# Shaping a helical minibinder against barstar

A histidine on a loop of barstar, the bacterial inhibitor of the ribonuclease barnase, meets side chains from two helices of an 80-residue minibinder. Around it lie a strand rich in aromatic residues, a helix and lysine-bearing loops.

Barstar target: MSLFKTVPPNVVQSIRAFRVTDLQAEAGRLGQHFLYAYCAEATTKQQVLANIAHAFHFPKHFGKNFDALADCLTDLAHKSGPQPGFIVVIEQLPNTPKFDKEARETLLDVFRDSADFWADKKVAFRVFYSFQ

Starting binder: GYEPYTKTPEGIREYLRMARRELEELLRRDDKEGIRRFYNELQQMESAAMNYFNARGASRKFIQSIQFAFHPVYEFYDSN

The two are predicted to dock like this:
């Protein structure tokens, strides 16, 4: 039985009661990619984007802006052919003056837009996040 | 594969050296199917290493260091 019985395949939601180890094990069972970013030491937008880029192994030319993030999230594992799906975990996003409410909402909207992109391709893209 | 390598930092470093050499050989031979499989295998090994240490209470910073160790192989893959 899937851990995600009540989690739609293309949703962006708070991690709440899910444990990272359980999400990682589920990605293994489903044969899906597990993308994990730990952002506890990031305090600015650029630091958040750099952490995500490094954790998700984005190309060197990544421009550290939301448009670049959107492009990379829709081009994940491009060279390896059809994608089995993604479980994305982003922990401890900052809640600071240099990563304010507008930046936080924009980040989540980029992930929601990316989830919609993958949904149109019939590829699961589940995102779980937490803020400090 | 290389599951025994994921249980220590030295094992991870050894695996990554071997993985880099394997990718270089796949590229030299233009083994397209091998190259496609390599990415998924690399990601599975990264996840296995992270999972092993997560289950044993490793700090989030230590888990992040595993990702940083794998990153250069992904960069090499991306460049080719």
């Amino acid at each position: 039985m899937s851990l995600f019985k009540t989690v739609p395949p293309n949703v962006v939601q708070s991690i709440r009661a899910f444990r990272v180890t359980d999400l990682q094990a589920e990605a293994g069972r489903l044969g899906q990619h597990f993308l994990y970013a730990y952002c506890a030491e990031a305090t600015t937008k650029q630091q958040v984007l750099a952490n995500i880029a490094h954790a998700f192994h984005f190309p060197k030319h990544f421009g550290k802006n939301f448009d670049a993030l959107a492009d990379c999230l829709t081009d994940l594992a491009h060279k390896s052919g059809p994608q089995p799906g993604f479980i994305v975990v982003i922990e401890q996003l900052p809640n600071t003056p240099k990563f304010d409410k507008e930046a936080r909402e924009t980040l989540l909207d980029v992930f929601r837009d990316s989830a919609d992109f993958w949904a149109d391709k019939k590829v699961a893209f589940r995102v779980f996040y937490s803020f400090q | 594969g290389y599951e025994p390598y994921t249980k220590t930092p030295e094992g991870i470093r050894e695996y990554l050296r071997m993985a880099r050499r394997e990718l270089e050989e796949l590229l030299r031979r233009d083994d397209k199917e091998g190259i496609r499989r390599f990415y998924n295998e690399l990601q599975q090994m990264e996840s296995a290493a992270m999972n092993y240490f997560n289950a044993r209470g490793a700090s989030r910073k230590f888990i992040q260091s595993i990702q940083f160790a794998f990153h250069p192989v992904y960069e090499f893959y991306d460049s080719n």

That histidine is target His57, contacted by Glu46 on binder helix 2 and by His71 and Tyr74 on binder helix 3. All structures and outcomes here are computed, and experiments might tell a different story. Each step makes substitutions in the parent sequence, meaning the best binder design so far, and is judged against it.

## 1. Position 71

Q: What does H71S do on helix 3?

A: The modelled interaction holds steady, and the parent sequence stays. His71 hydrogen-bonds to target His57 and the His54 backbone, whereas serine only grazes those residues. A new hydrogen bond from binder Gln43 to the target Phe34 backbone may compensate.

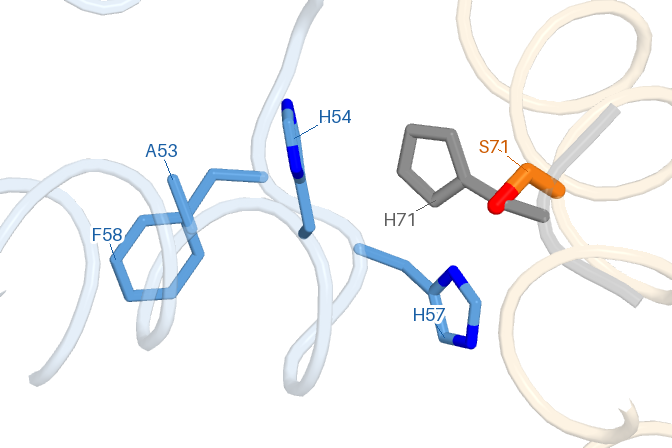
H71S near target His54 and His57, with the old side chain gray, the new one orange and target residues blue. Throughout, dashed lines are the polar contacts of just the one model drawn; the text counts only contacts that most of the models share.

## 2. Positions 46, 75 and 77

Q: How does E46L/E75N/Y77E fare?

A: It is a far poorer predicted binder and is dropped. Glu46 hydrogen-bonds to target His57, while Glu75 and Tyr77 on helix 3 lean against target Lys60 and Lys79. The variant cannot be placed reliably, so its contacts are unknown.

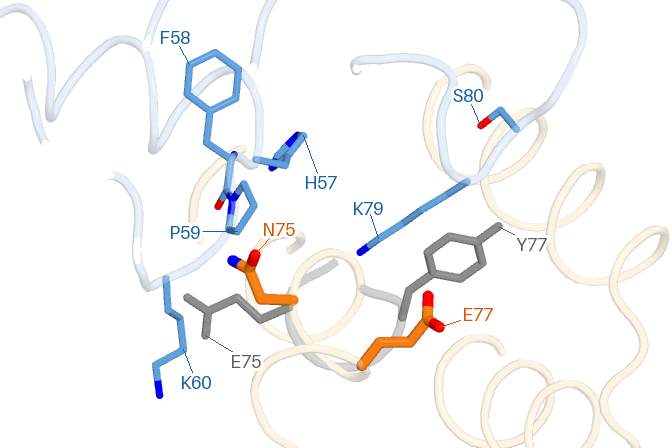
E75N and Y77E near target Lys60 and Lys79.

## 3. Positions 46, 64 and 78

Q: What follows from E46Y/Q64M/D78E?

A: Binding becomes much less likely, by the model. Besides replacing Glu46, this alters helix 3, where Gln64 hydrogen-bonds to the target Tyr38 backbone and the Asp78 backbone bonds to target Lys79. No dependable complex emerges, and the three effects cannot be separated.

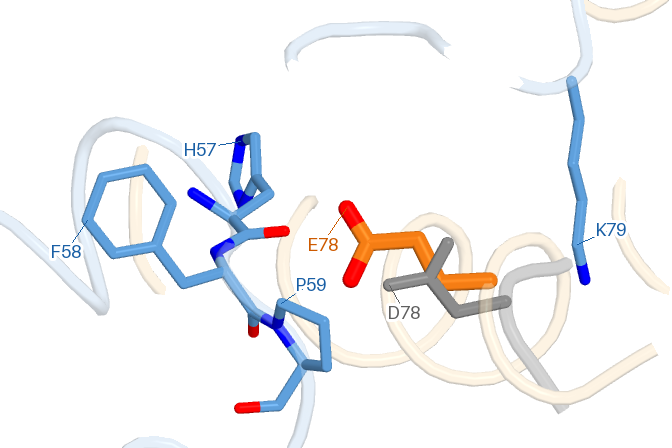
D78E, laid onto the parent's pose, near target Pro59 and Lys79.

## 4. Position 60

Q: What happens with R60P, early in helix 3?

A: Predicted binding hardly moves, so arginine stays. Arg60 forms a salt bridge with target Glu91 and a hydrogen bond with target Tyr36. Proline keeps only the contact with target Tyr38, which binder Lys61 now joins, so those polar bonds appear dispensable.

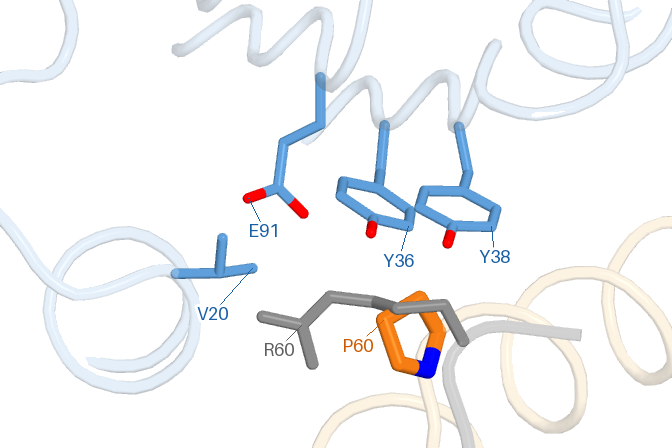
R60P beside target Tyr36, Tyr38 and Glu91.

## 5. Positions 60, 68 and 75

Q: And R60E/F68Y/E75K, all on helix 3?

A: The modelled interaction gets much weaker, with no trustworthy arrangement of the chains. The original residues meet target Glu91, His54 and Lys60, respectively. Both charge reversals could put like charges together, though the new tyrosine may also contribute.

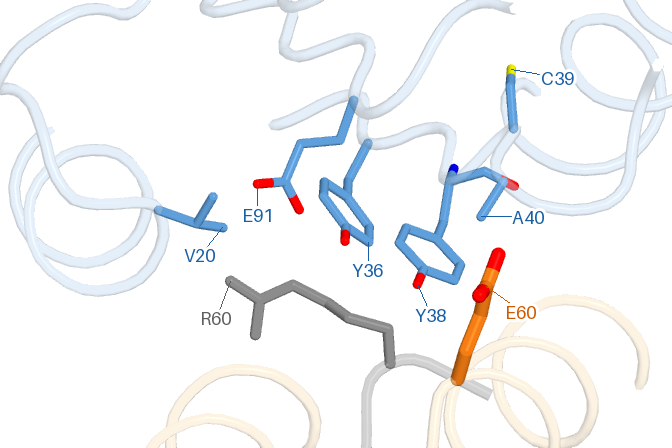
R60E, laid onto the parent's pose, near target Tyr36, Tyr38 and Glu91.

## 6. Position 47

Q: What comes of S47V on helix 2?

A: The variant is far less likely to bind, by the model. Ser47 only brushes target Gln24 and Phe34, yet with valine no reliable complex is found. Such light contacts do not explain the loss, although a branched, nonpolar side chain may fit poorly here.

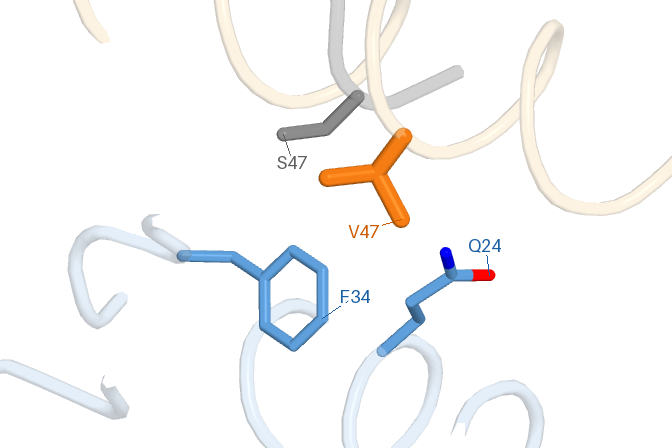
S47V beside target Gln24 and Phe34.

## 7. Positions 55, 64 and 78

Q: Where does A55M/Q64A/D78T land?

A: It is a comparable predicted binder and is not kept. Ala55 on helix 2 skims target Thr21 and Gln64 bonds to the target Tyr38 backbone, but neither replacement makes a lasting contact. Thr78 trades a backbone bond to target Lys79 for contact with target Pro59 and His78.

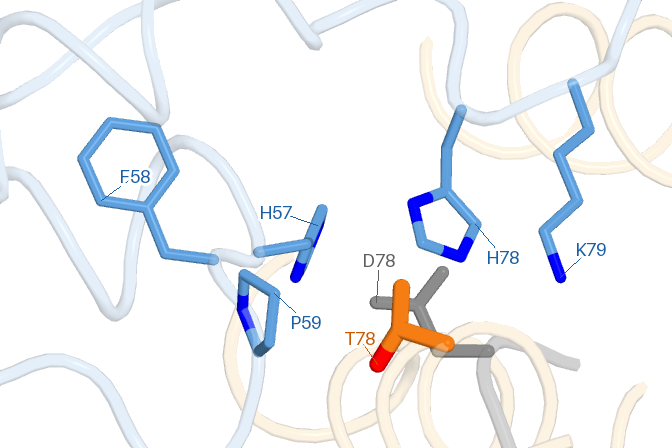
D78T near target Pro59, His78 and Lys79.

## 8. Position 79

Q: What does S79E do at the end of helix 3?

A: The modelled interaction is essentially unchanged. Ser79 has no stable partner, while glutamate forms a salt bridge with target Lys60. Such a pair may gain little over its interactions with water.

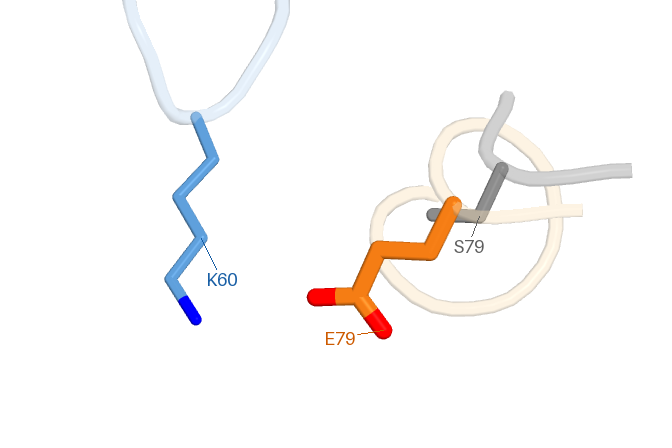
S79E beside target Lys60.

## 9. Position 79

Q: What about S79Q?

A: Binding is about as likely as before, by the model, and serine remains. Glutamine only just reaches target Lys60, suggesting again that this position is peripheral.

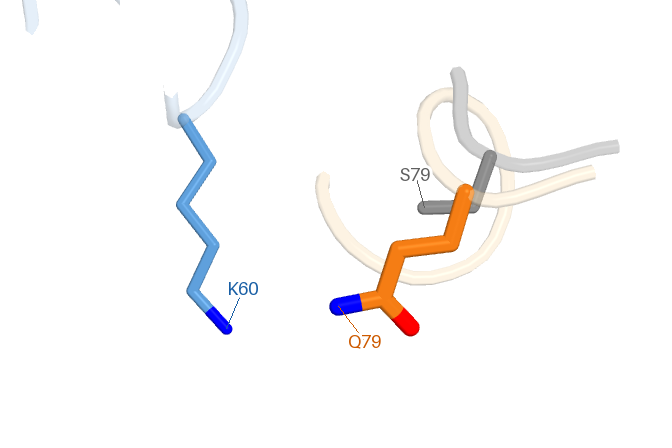
S79Q beside target Lys60.

## 10. Positions 46, 60 and 71

Q: How does E46S/R60N/H71Q compare?

A: It is a much poorer predicted binder, with no credible placement. It replaces both hydrogen-bond partners of target His57 and the arginine paired with target Glu91. Positions 60 and 71 each tolerate another substitution, so suspicion falls on E46S, without proof.

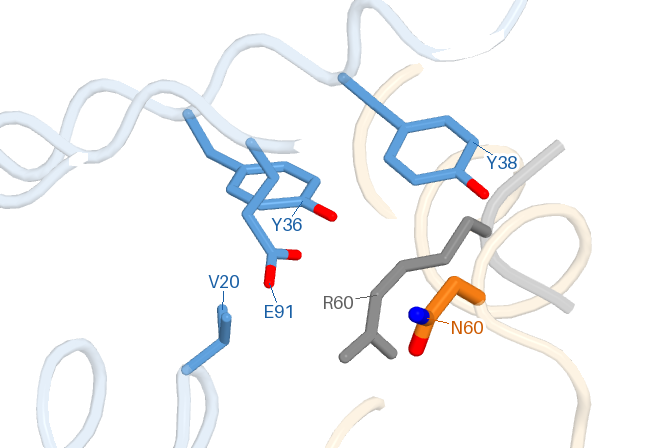
R60N near target Tyr36, Tyr38 and Glu91.

## 11. Position 74

Q: What is the effect of Y74H?

A: The modelled interaction weakens sharply. Tyr74 rests against target His57, and the variant has no dependable binding geometry. A smaller, more polar ring may cover that histidine less well.

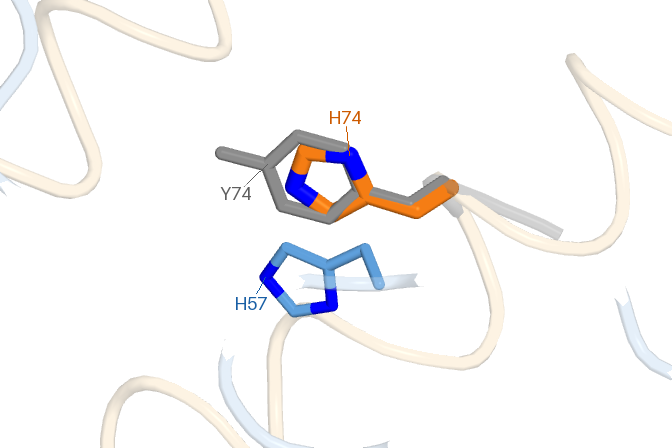
Y74H beside target His57.

## 12. Position 51

Q: What happens with N51G on helix 2?

A: This is a better predicted binder and becomes the parent sequence. Asn51 presses against target Gln24, which glycine scarcely meets. Binder Asn54 loses its hydrogen bond to that glutamine, while binder Tyr77 and Asp78 gain bonds to target His78. Removing the side chain may let the helices settle differently.

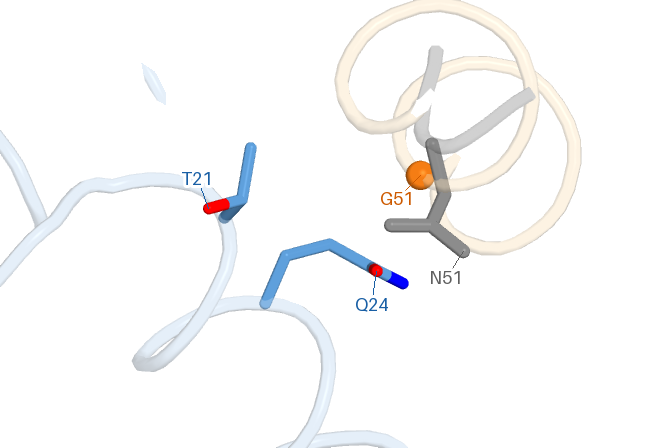
N51G near target Thr21 and Gln24.

## 13. Position 36

Q: How does R36M on helix 2 fare?

A: Predicted binding stays level, and arginine is retained. Methionine keeps the contact with target Ser80 and adds neighbouring Gly81. The hydrogen bonds to target His78 give way to one with target Lys79.

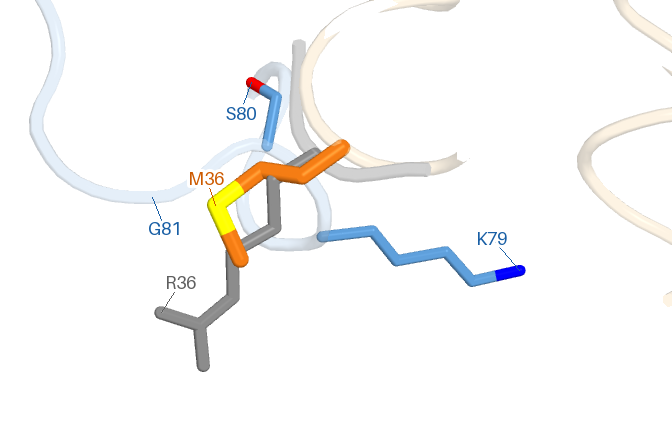
R36M near target Lys79, Ser80 and Gly81.

## 14. Positions 36, 60 and 74

Q: What does R36S/R60E/Y74F bring?

A: The design is much less likely to bind, by the model. Ser36 hydrogen-bonds to the target backbone at Lys79 and Ser80, and Phe74 still covers target His57. Glu60, however, puts a negative charge near target Glu91 in place of a salt bridge. Repulsion is a plausible cause, though it is not isolated.

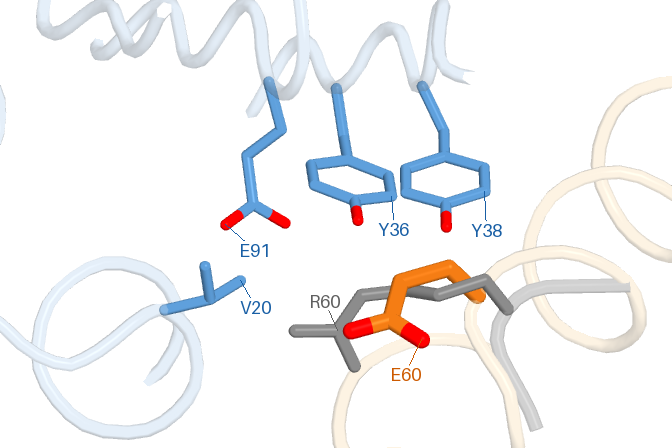
R60E beside target Tyr36, Tyr38 and Glu91.

## 15. Position 68

Q: What follows from F68S?

A: The modelled interaction gets stronger, and Ser68 joins Gly51 in the parent sequence. Phenylalanine lies against target His54, whereas serine hydrogen-bonds to it. A small polar partner seems to suit this histidine, even though the bonds to target His78 disappear.

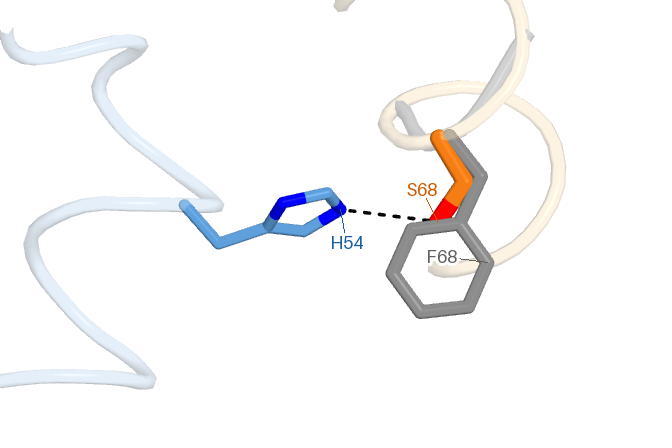
F68S beside target His54.

## 16. Position 46

Q: What does E46K do?

A: It makes a far poorer predicted binder. Lysine, like glutamate, touches and hydrogen-bonds to target His57, so the local contacts do not explain the drop. Elsewhere, binder Gln64 stops resting on target Tyr38. A preference for negative charge would fit every substitution tried at position 46.

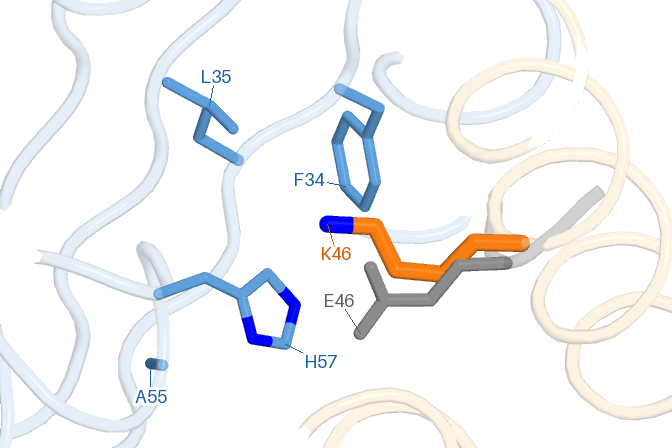
E46K near target Phe34 and His57.

## 17. Positions 4, 39 and 71

Q: Where does P4L/Y39F/H71Q land?

A: The modelled interaction is far weaker. Loop position 4 has no steady target contact either way. On helix 2, Phe39 adds target His57 and Lys79 to tyrosine's contact with Ser80, while Gln71 loses hold of target His57. The binder shifts and its Ser47 loses hydrogen bonds to target Gln24, but no single substitution can be blamed.

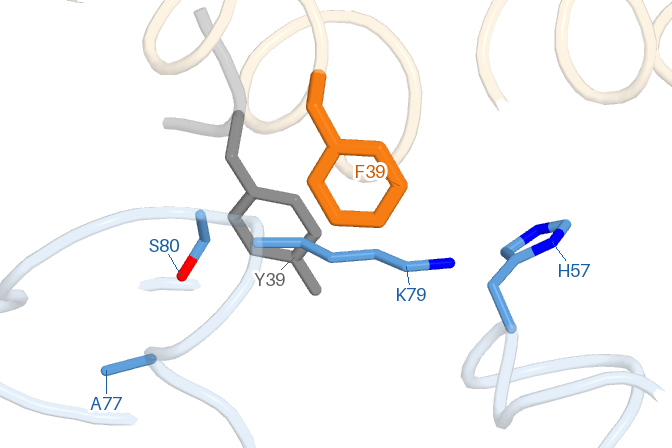
Y39F near target His57, Lys79 and Ser80.

## 18. Position 43

Q: What comes of Q43N on helix 2?

A: It is a similar predicted binder, so glutamine stays. Asparagine keeps the contact with target His33 and adds hydrogen bonds to it and the target Phe34 backbone. Binder Tyr39 loses touch with target Ser80, perhaps offsetting those gains.

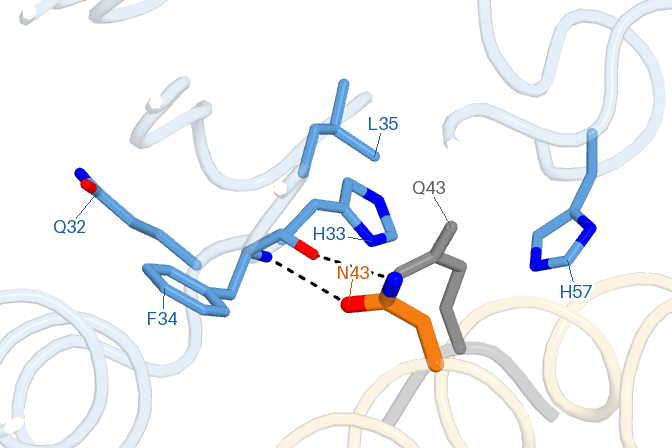
Q43N beside target His33 and Phe34.

## 19. Positions 39, 40 and 70

Q: How does Y39F/N40R/F70V compare?

A: The modelled interaction gets much stronger, and all three substitutions are kept. Phe39 contacts target Lys79 as well as Ser80. Next to it, Arg40 exchanges asparagine's contact with target His33 for a hydrogen bond to the target Ser80 backbone. On helix 3, Val70 nestles against target His57, which phenylalanine only grazed.

Binder Gln43 also gains a hydrogen bond to target Gln83, and binder Tyr74 reaches target Lys79. This suggests a closer fit against the target's loops, with credit belonging to the set.

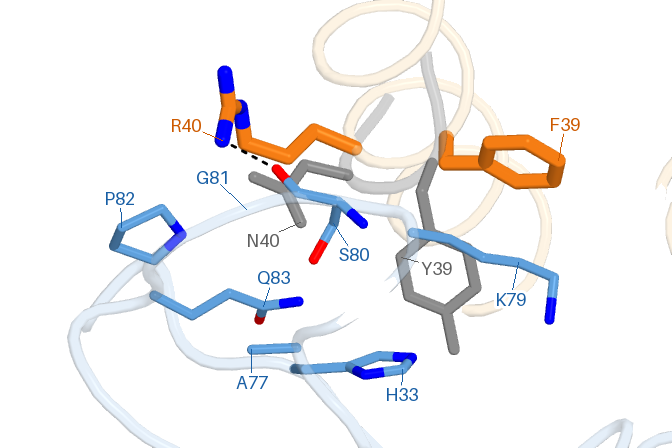
N40R and Y39F near target His33, Lys79, Ser80 and Gln83.

## What barstar wants from a binder

The best design carries Y39F/N40R/N51G/F68S/F70V. It is a far better predicted binder than the start, and its interface is modelled with confidence.

Final binder: GYEPYTKTPEGIREYLRMARRELEELLRRDDKEGIRRFFRELQQMESAAMGYFNARGASRKFIQSIQSAVHPVYEFYDSN

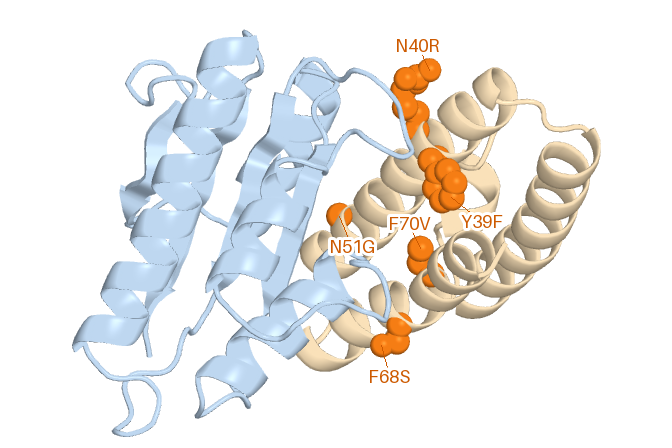
The final complex, with barstar pale blue, the binder pale orange and side chains that differ from the start as orange spheres.

The predictions favor surrounding target His57 with an acid at binder position 46 and a large aromatic ring at 74, accompanied in the best design by Val70 and His71. They favor small residues at three other positions: serine at 47 and glycine at 51, facing target Gln24, and serine at 68, bonding to target His54. Along the target's Lys79 and Ser80 loop, aromatic Phe39 and the hydrogen-bond donor Arg40 are favored as a package with Val70.

Predicted binding suffers with lysine at 46, valine at 47 or histidine at 74. An acid at 60, facing target Glu91, and glutamine at 71 also look worth avoiding, although that evidence comes only from combined substitutions. Extra polar bonds from binder position 43 or 79 bring no predicted benefit on their own.